# Designing a minibinder for a GAF domain protein

The target is a GAF domain-containing protein from the PVC group of bacteria. Its site is a mostly helical surface formed largely by the two ends of its chain.

Target sequence: MSHELANRYTRVNISISNALRPGDDLSERMKTVSDELWAEFGDHRPFSWVGFYFLGADEMTLGPRRNKPACSPIGLHGACGQAAISGKTLVVRDVKDLGDNYVACDPRDRSEIVVPVRGEDGSVVGVLDVDSHQVGAFGVTDQKALERIVADHLNGAK

Starting binder, 72 residues: QDKHNREYRLTEKQIKQLIEFHRLLLEDDDDDDDHHRRHYDQIIKRLEELAKQSKNGAFKFTEDELMKLLNQ

This is the structural model for those sequences.
Amino acid sequence: MSHELANRYTRVNISISNALRPGDDLSERMKTVSDELWAEFGDHRPFSWVGFYFLGADEMTLGPRRNKPACSPIGLHGACGQAAISGKTLVVRDVKDLGDNYVACDPRDRSEIVVPVRGEDGSVVGVLDVDSHQVGAFGVTDQKALERIVADHLNGAK
Amino acid sequence: QDKHNREYRLTEKQIKQLIEFHRLLLEDDDDDDDHHRRHYDQIIKRLEELAKQSKNGAFKFTEDELMKLLNQ
């Protein structure tokens, strides 16, 4: 059933809202977001990994995340860097399509979605990065839902 | 028996955020499927009714009650 996925994301969005506290900073909010996404979608349902990278001048640095392995720092040439630089969500159906631009932290990962996270001035300060061992795990519903979660709970936070 | 019924608290702000989410799903449905459009329209209408009832507080739902809201 196609709306079942949207319902799962609705539960997560509410759970994030209920878990956040008024004084939480961006990193604390990122931890809550990754924890709640992992509770719903983790353990290959279908996420193999969910977490954040902060954008630096020449590299990205790991923030809050769920599951292992996790690489840090990572270069700007991979999916996380591409999404951060473009400012647009990147959906990678098959990581083999990235060629030399693939940052291989877990060789079992096959698909990925990366959503920019914006600071108070609208500039990209990091990304939400989600992986799956399945090719093509992420579609339009995932993109819309993850973009909403980032907008609702992370963008503009200090 | 499942004893992991989460409590979901919805304030007016959170209801409005969910309405916006479902509007985006409705607007960008690639498969212009009337079944999907009716489903999201119904969810939006129920959320709008709930927002009208939300005065100065939050509604509390079990997981079963929330899923009933989203699937009716």

Nothing here is measured: all structures and binding effects come from a structure prediction model.

At the start, the binder's strand lies against target Arg11, Ile14 and Asn18. Its first helix reaches target Lys144, Arg148 and Asp152, its second meets His3, and its third covers Asn7 and Arg11. Each mutant is made from the best design so far and compared with it.

## The strand, first helix and flanking loops

Problem: Do glutamate 7 to serine and aspartate 28 to glutamine give the binder better affinity?

Solution: No, predicted affinity is about equal, and the starting design stays. Binder position 7 grazes target Asn18 either way. Binder Gln28 loses the salt bridge to target Lys144 but rests against it and Val140, so that charge pair may be dispensable.

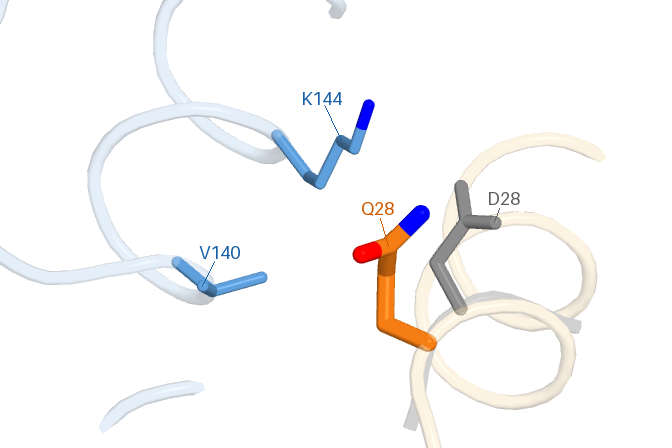
Aspartate 28 to glutamine, with the old side chain gray, the new one orange, and target Val140 and Lys144 blue. These views use one predicted model apiece and draw its polar contacts as dashes; the text counts only contacts that most of the models share.

Problem: Does the mutant with glutamate 20 to alanine and leucine 25 to tyrosine enhance binding?

Solution: No, it greatly reduces predicted binding. The binder cannot be placed reliably. Tyrosine may be too bulky where binder Leu25 meets target Thr141, but no new contacts are available to check this.

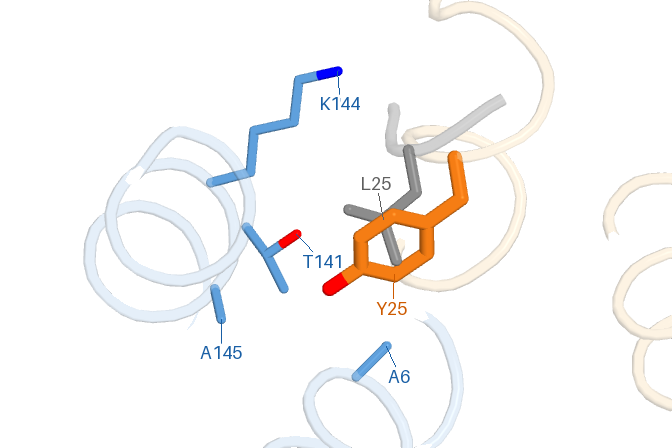
Leucine 25 to tyrosine, with target Ala6, Thr141, Lys144 and Ala145.

Problem: Is binding gained or reduced with glutamate 7 to serine and arginine 9 to glutamine?

Solution: Reduced, in the prediction. Binder Arg9 hydrogen-bonds and packs with target Asn18, which Gln9 hardly reaches. Since binder Ser7 is tolerated in the first mutant, losing the arginine is the likelier cause.

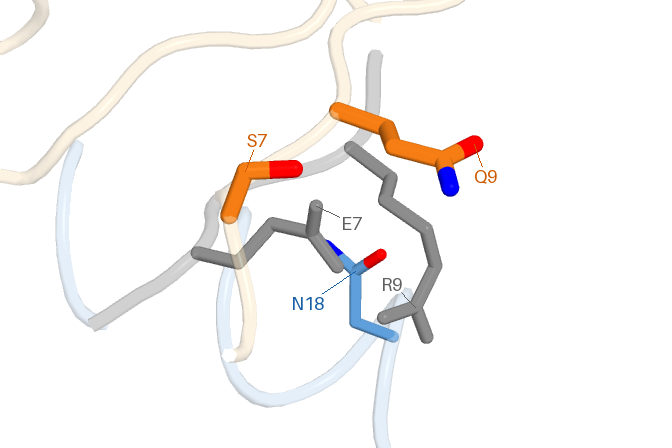
Arginine 9 to glutamine and glutamate 7 to serine, with target Asn18.

Problem: Do glutamate 7 to isoleucine, tyrosine 8 to phenylalanine, glutamine 14 to arginine and phenylalanine 21 to leucine improve affinity?

Solution: No, predicted affinity is far poorer. No trustworthy complex emerges, leaving the cause open. Leucine may fail to fill the space that binder Phe21 occupies against target Lys144, Ala145 and Arg148.

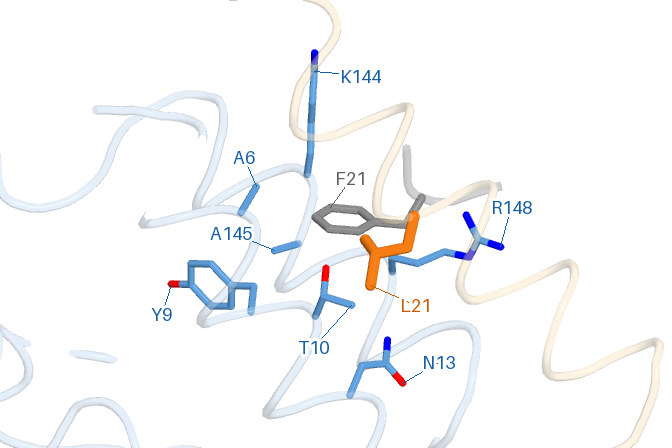
Phenylalanine 21 to leucine, with target residues including Lys144, Ala145 and Arg148.

Problem: Do arginine 6 to histidine and aspartate 30 to alanine enhance binding?

Solution: No, they reduce modelled binding. Binder Arg6 forms a salt bridge with target Glu36 that the shorter, mostly neutral histidine loses. Binder position 30 makes no lasting contact in either form.

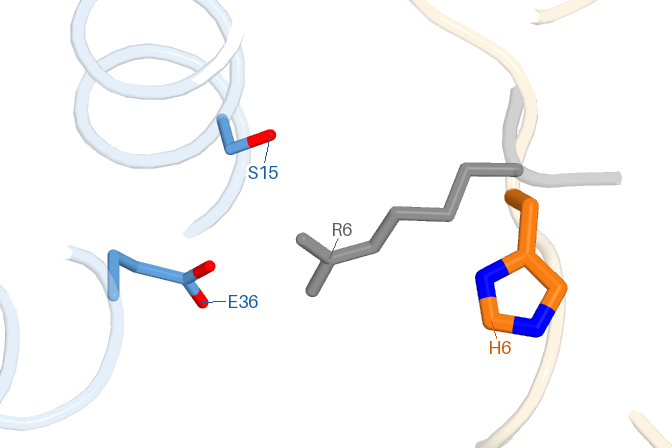
Arginine 6 to histidine, with target Ser15 and Glu36.

## Where the helices meet

Problem: Is binding gained or reduced with histidine 22 to arginine and leucine 24 to methionine?

Solution: Neither; predicted binding is about unchanged. Binder Arg22 gains a hydrogen bond to target Asn7, and Met24 touches target Lys144 as well as Arg148. The binder shifts and loses its bridge to target Glu36, so gains and losses may cancel.

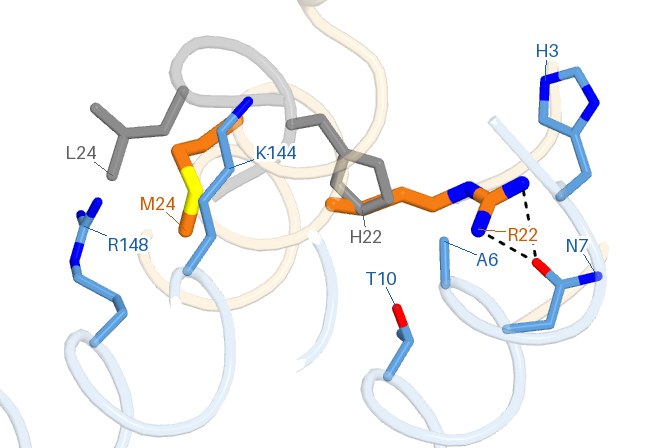
Leucine 24 to methionine and histidine 22 to arginine, with target Asn7, Thr10, Lys144 and Arg148.

Problem: Do arginine 6 to asparagine and leucine 70 to alanine give better affinity?

Solution: No, computed affinity is about equal. The bridge to target Glu36 disappears, and alanine loses leucine's packing against target Asn7 and Thr10. The binder moves, bringing its Tyr8 and Leu10 against target Asn18, which may compensate.

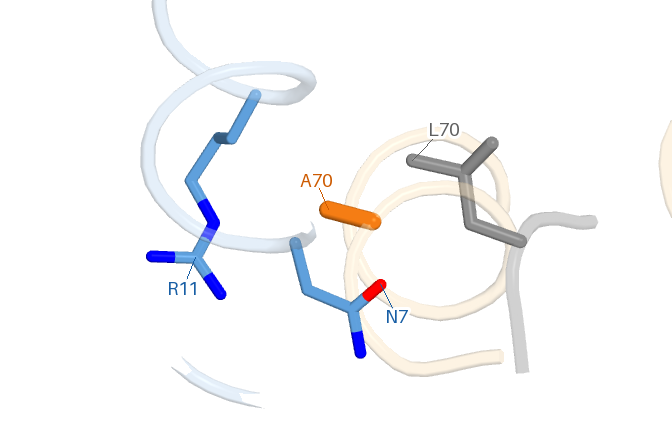
Leucine 70 to alanine, with target Asn7 and Arg11 and the old binder overlaid on the new pose.

Problem: Do glutamine 17 to lysine, leucine 18 to tyrosine and leucine 24 to aspartate enhance binding?

Solution: No, they reduce predicted binding. Binder Asp24 pairs with target Arg148, but Lys17 only brushes target Asp152. Binder Tyr18 leaves target Thr10 for Asn13 and Ser17. Its bulk may drive the accompanying shift, which breaks the strand's hydrogen bonds to target Asn18.

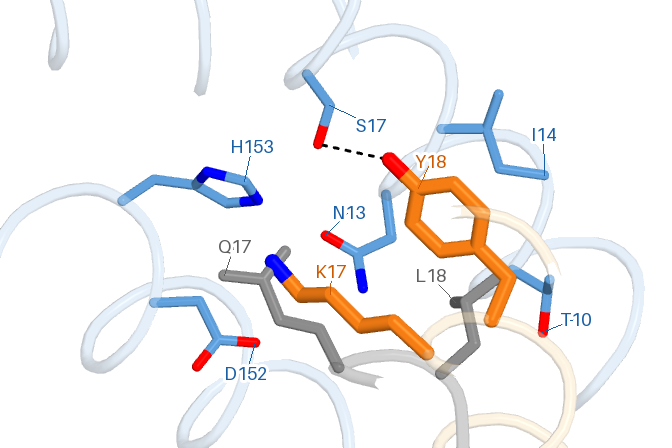
Leucine 18 to tyrosine and glutamine 17 to lysine, with target Asn13, Ile14, Ser17 and Asp152.

Problem: Is binding gained or reduced with glutamine 17 to arginine and histidine 22 to tyrosine?

Solution: Predicted binding is gained, and this becomes the best design so far. Where glutamine simply rests against target Asp152, binder Arg17 adds a salt bridge and a hydrogen bond to its backbone. Binder Tyr22, longer than histidine, hydrogen-bonds to target Asn7 and Thr10. Either mutation or both may be responsible.

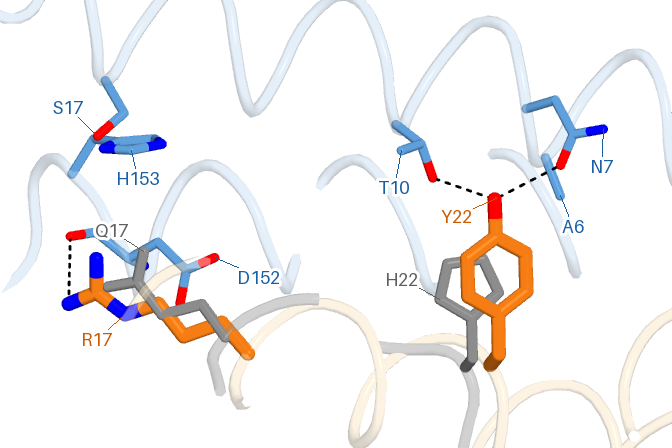
Glutamine 17 to arginine and histidine 22 to tyrosine, with target Asn7, Thr10 and Asp152.

Problem: Do tyrosine 8 to histidine, tyrosine 22 to asparagine and leucine 24 to aspartate improve affinity?

Solution: No, expected affinity is poorer. Binder Asn22 keeps both hydrogen-bond partners, and Asp24 pairs with target Arg148. However, the binder shifts, and its His8 leaves target Arg11 and Ile14 for Asn18, suggesting that the larger ring helps seat the strand.

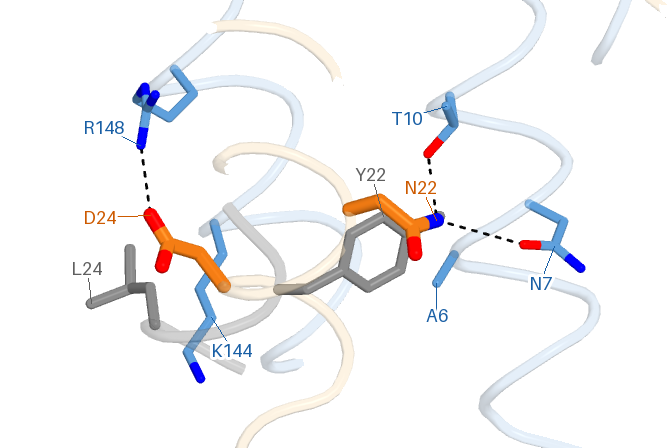
Tyrosine 22 to asparagine and leucine 24 to aspartate, with target Asn7, Thr10, Lys144 and Arg148.

Problem: Do tyrosine 8 to glutamate, glutamine 14 to threonine, arginine 17 to asparagine and leucine 70 to serine enhance binding?

Solution: No, they sharply reduce predicted binding. Binder positions 8 and 14 disengage, Asn17 cannot form a salt bridge with target Asp152, and Ser70 hydrogen-bonds to target Asn7 without leucine's packing. These losses probably add up.

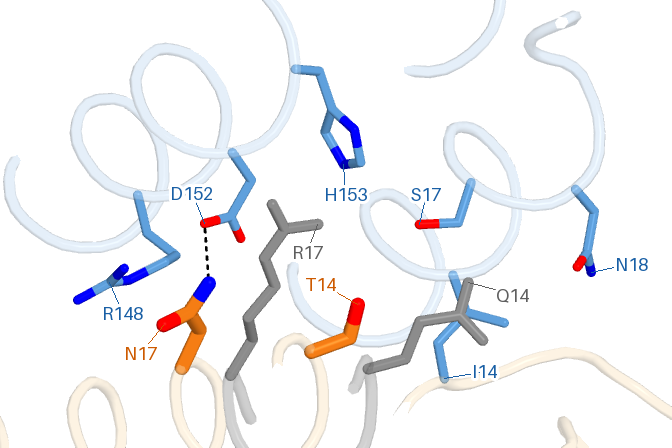
Arginine 17 to asparagine and glutamine 14 to threonine, with target Ser17, Arg148 and Asp152.

## Around target Arg11 and Ile14

Problem: Is binding gained or reduced with aspartate 30 to tyrosine, methionine 67 to aspartate, leucine 70 to glutamine and asparagine 71 to serine?

Solution: Reduced, as modelled. Binder Asp67 gains a salt bridge to target Arg11, but Gln70 loses packing with target Thr10, and Ser71 lets go of target Asn7. Binder Arg6 and Tyr8 also lose contacts, so the losses may outweigh the new bridge.

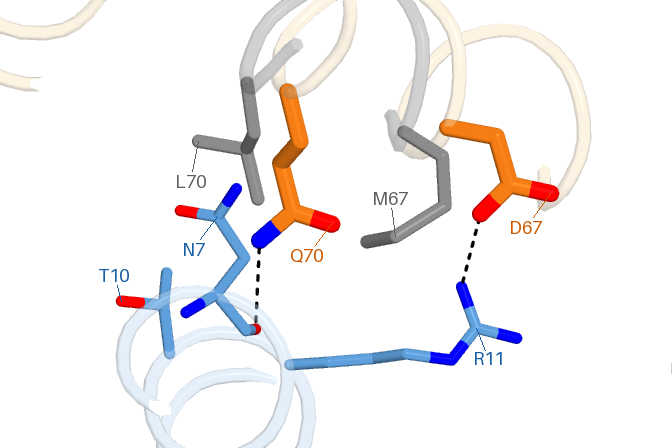
Leucine 70 to glutamine and methionine 67 to aspartate, with target Asn7, Thr10 and Arg11.

Problem: Do tyrosine 8 to glutamine, leucine 10 to glutamine, glutamine 14 to threonine and arginine 17 to leucine give better affinity?

Solution: No, predicted affinity is much poorer. The binder's placement is too uncertain to read contacts. Plausible causes are the removal of nonpolar cover from target Ile14 and of the charge partner for target Asp152.

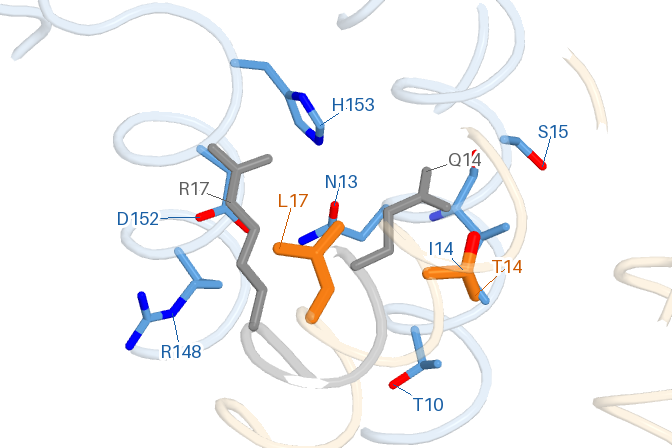
Arginine 17 to leucine and glutamine 14 to threonine, overlaid on the earlier pose, with target Ile14, Arg148 and Asp152.

Problem: Do leucine 18 to alanine, leucine 24 to aspartate and glutamate 63 to phenylalanine enhance binding?

Solution: Yes, they enhance predicted binding, and all three carry forward. Binder Asp24 forms a salt bridge with target Lys144, while Phe63 lies against target Arg11 without glutamate's charge pairing. Binder Ala18 gives up most of leucine's contact, perhaps letting its neighbors settle closer: Phe21 now meets target Tyr9, and Tyr22 rests on target Thr10. Binder Asp24 also appears in two poorer mutants, so context seems to matter.

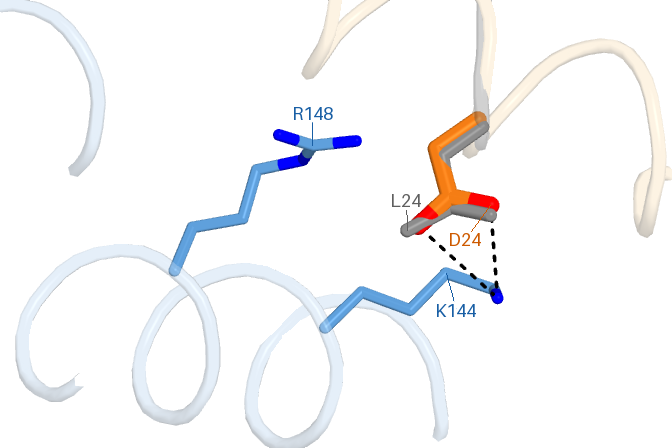
Leucine 24 to aspartate, with target Lys144 and Arg148.

Problem: Is binding gained or reduced with arginine 9 to serine, arginine 17 to asparagine, alanine 18 to aspartate and tyrosine 22 to histidine?

Solution: Computed binding is reduced. Binder Asn17 hydrogen-bonds to target Asp152 but lacks the salt bridge. Binder Asp18 puts a charge against nonpolar target Ile14, probably an unfavorable pairing. The binder shifts, and its Leu10 leaves that isoleucine.

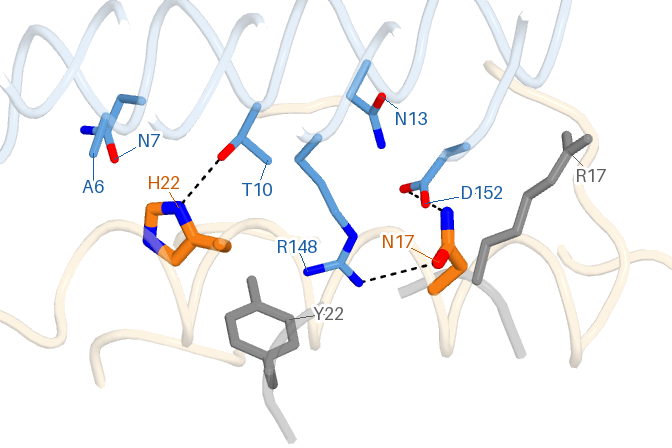
Tyrosine 22 to histidine and arginine 17 to asparagine, with target Thr10 and Asp152 and the old binder overlaid on the new pose.

Problem: Do arginine 6 to lysine, alanine 18 to serine, tyrosine 22 to histidine and phenylalanine 63 to tyrosine improve affinity?

Solution: No, predicted affinity is far poorer. Binder Lys6 misses target Glu36, and as the binder moves, Tyr8 leaves target Arg11. Yet binder His22 keeps its hydrogen bonds and Tyr63 adds one to target Arg11, so the contacts do not explain the size of the drop.

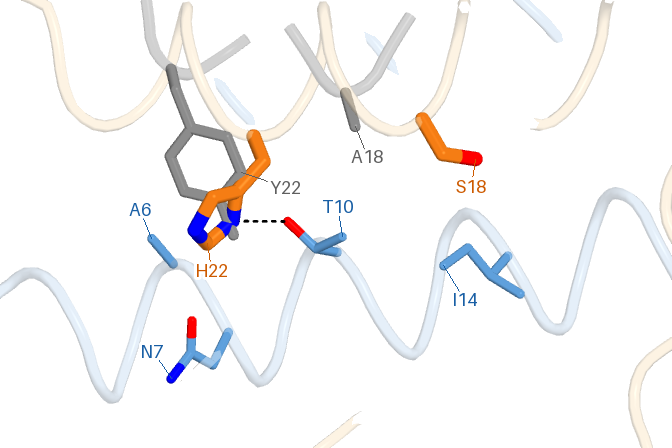
Tyrosine 22 to histidine and alanine 18 to serine, with target Ala6, Asn7, Thr10 and Ile14.

## The rim of the site

Problem: Do histidine 36 to aspartate and methionine 67 to glutamate enhance binding?

Solution: Yes, they enhance modelled binding, and both are kept. Binder Asp36 stays against target Ser2 but hydrogen-bonds to His3 instead. Binder Glu67 replaces methionine's packing with a salt bridge to target Arg11, plausibly restoring the charge partner removed at binder position 63. Their contributions cannot be separated.

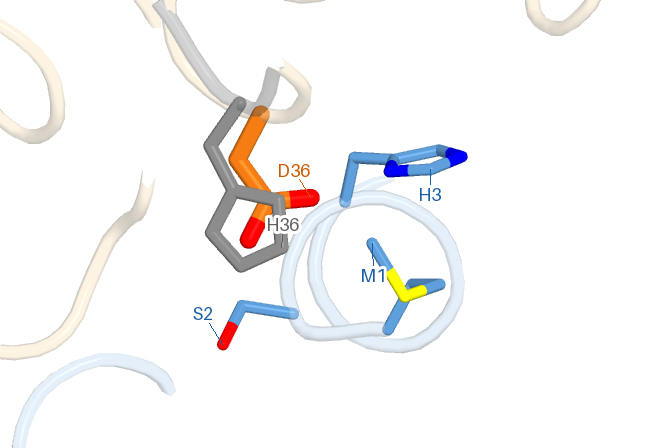
Histidine 36 to aspartate, with target Met1, Ser2 and His3.

Problem: Is binding gained or reduced with lysine 3 to isoleucine, glutamate 20 to aspartate, histidine 35 to glutamine and asparagine 71 to serine?

Solution: Gained, by prediction, and all four carry forward. Binder Lys3 sits near the likewise positive target Arg11, whereas Ile3 nestles against target Ala39 and Glu40. Relieved repulsion and new packing may outweigh losing a salt bridge to target Arg148 at binder position 20 and a hydrogen bond to target Asn7 at 71. Binder Gln35 still touches target Met1.

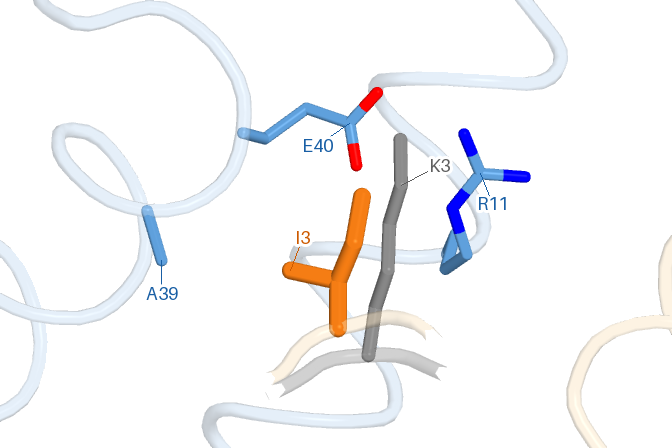
Lysine 3 to isoleucine, with target Arg11, Ala39 and Glu40.

Problem: Do glutamine 14 to valine and isoleucine 43 to alanine give better affinity than the best design so far?

Solution: No, predicted affinity is about equal, and neither is kept. Binder Val14 exchanges a hydrogen bond with target Ser17 for packing against target Ile14, apparently an even trade. Binder position 43 has little contact to lose.

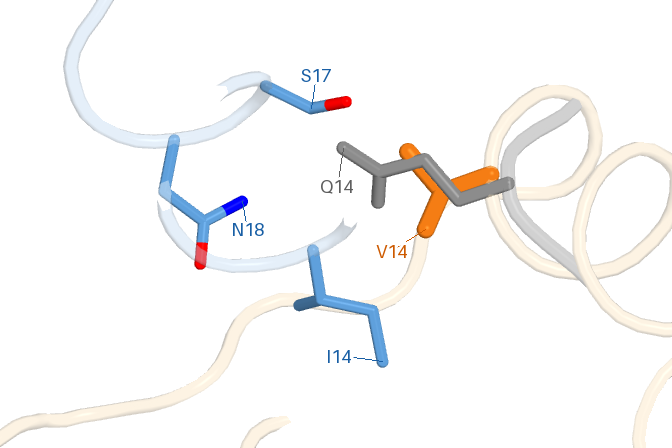
Glutamine 14 to valine, with target Ile14, Ser17 and Asn18.

## The whole interface

The best design overall is the mutant that introduces binder Ile3, Asp20, Gln35 and Ser71. It inherits Arg17, Ala18, Tyr22, Asp24, Asp36, Phe63 and Glu67, and is predicted to bind far better than the start.

Final sequence: QDIHNREYRLTEKQIKRAIDFYRDLLEDDDDDDDQDRRHYDQIIKRLEELAKQSKNGAFKFTFDELEKLLSQ

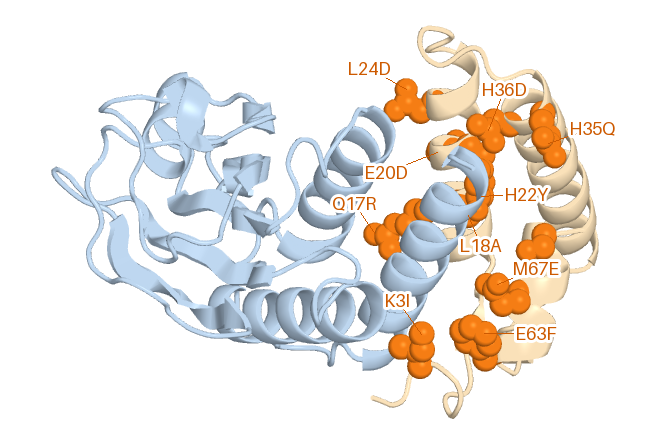
The final complex, with the target pale blue, the binder pale orange, and side chains that differ from the start as orange spheres.

The predictions favor a nonpolar center surrounded by complementary charges, although every mutant combines mutations, so individual roles remain inferences. Binder Tyr8, Leu10 and Leu66 cover target Ile14, and the ring of Phe21 sits between the target's terminal helices. Binder Arg9 holds target Asn18, while Tyr22 offers both packing and hydrogen bonds around target Asn7 and Thr10.

Around this center, the favored binder has arginine at 17 for target Asp152, an acid at 24 for target Lys144, and a ring at 63 with glutamate at 67 for target Arg11. At the rim, it has a nonpolar side chain at 3 and a hydrogen-bond acceptor at 36.

The predictions argue against giving up binder Tyr8, Arg9, Arg17 or Tyr22, and against tyrosine or small polar side chains at 18. More tentatively, they disfavor shrinking Phe21, enlarging Leu25, or placing a positive charge beside target Arg11. Above all, they favor new contacts that leave the binder seated as it is: no mutant that shifts it improves predicted binding.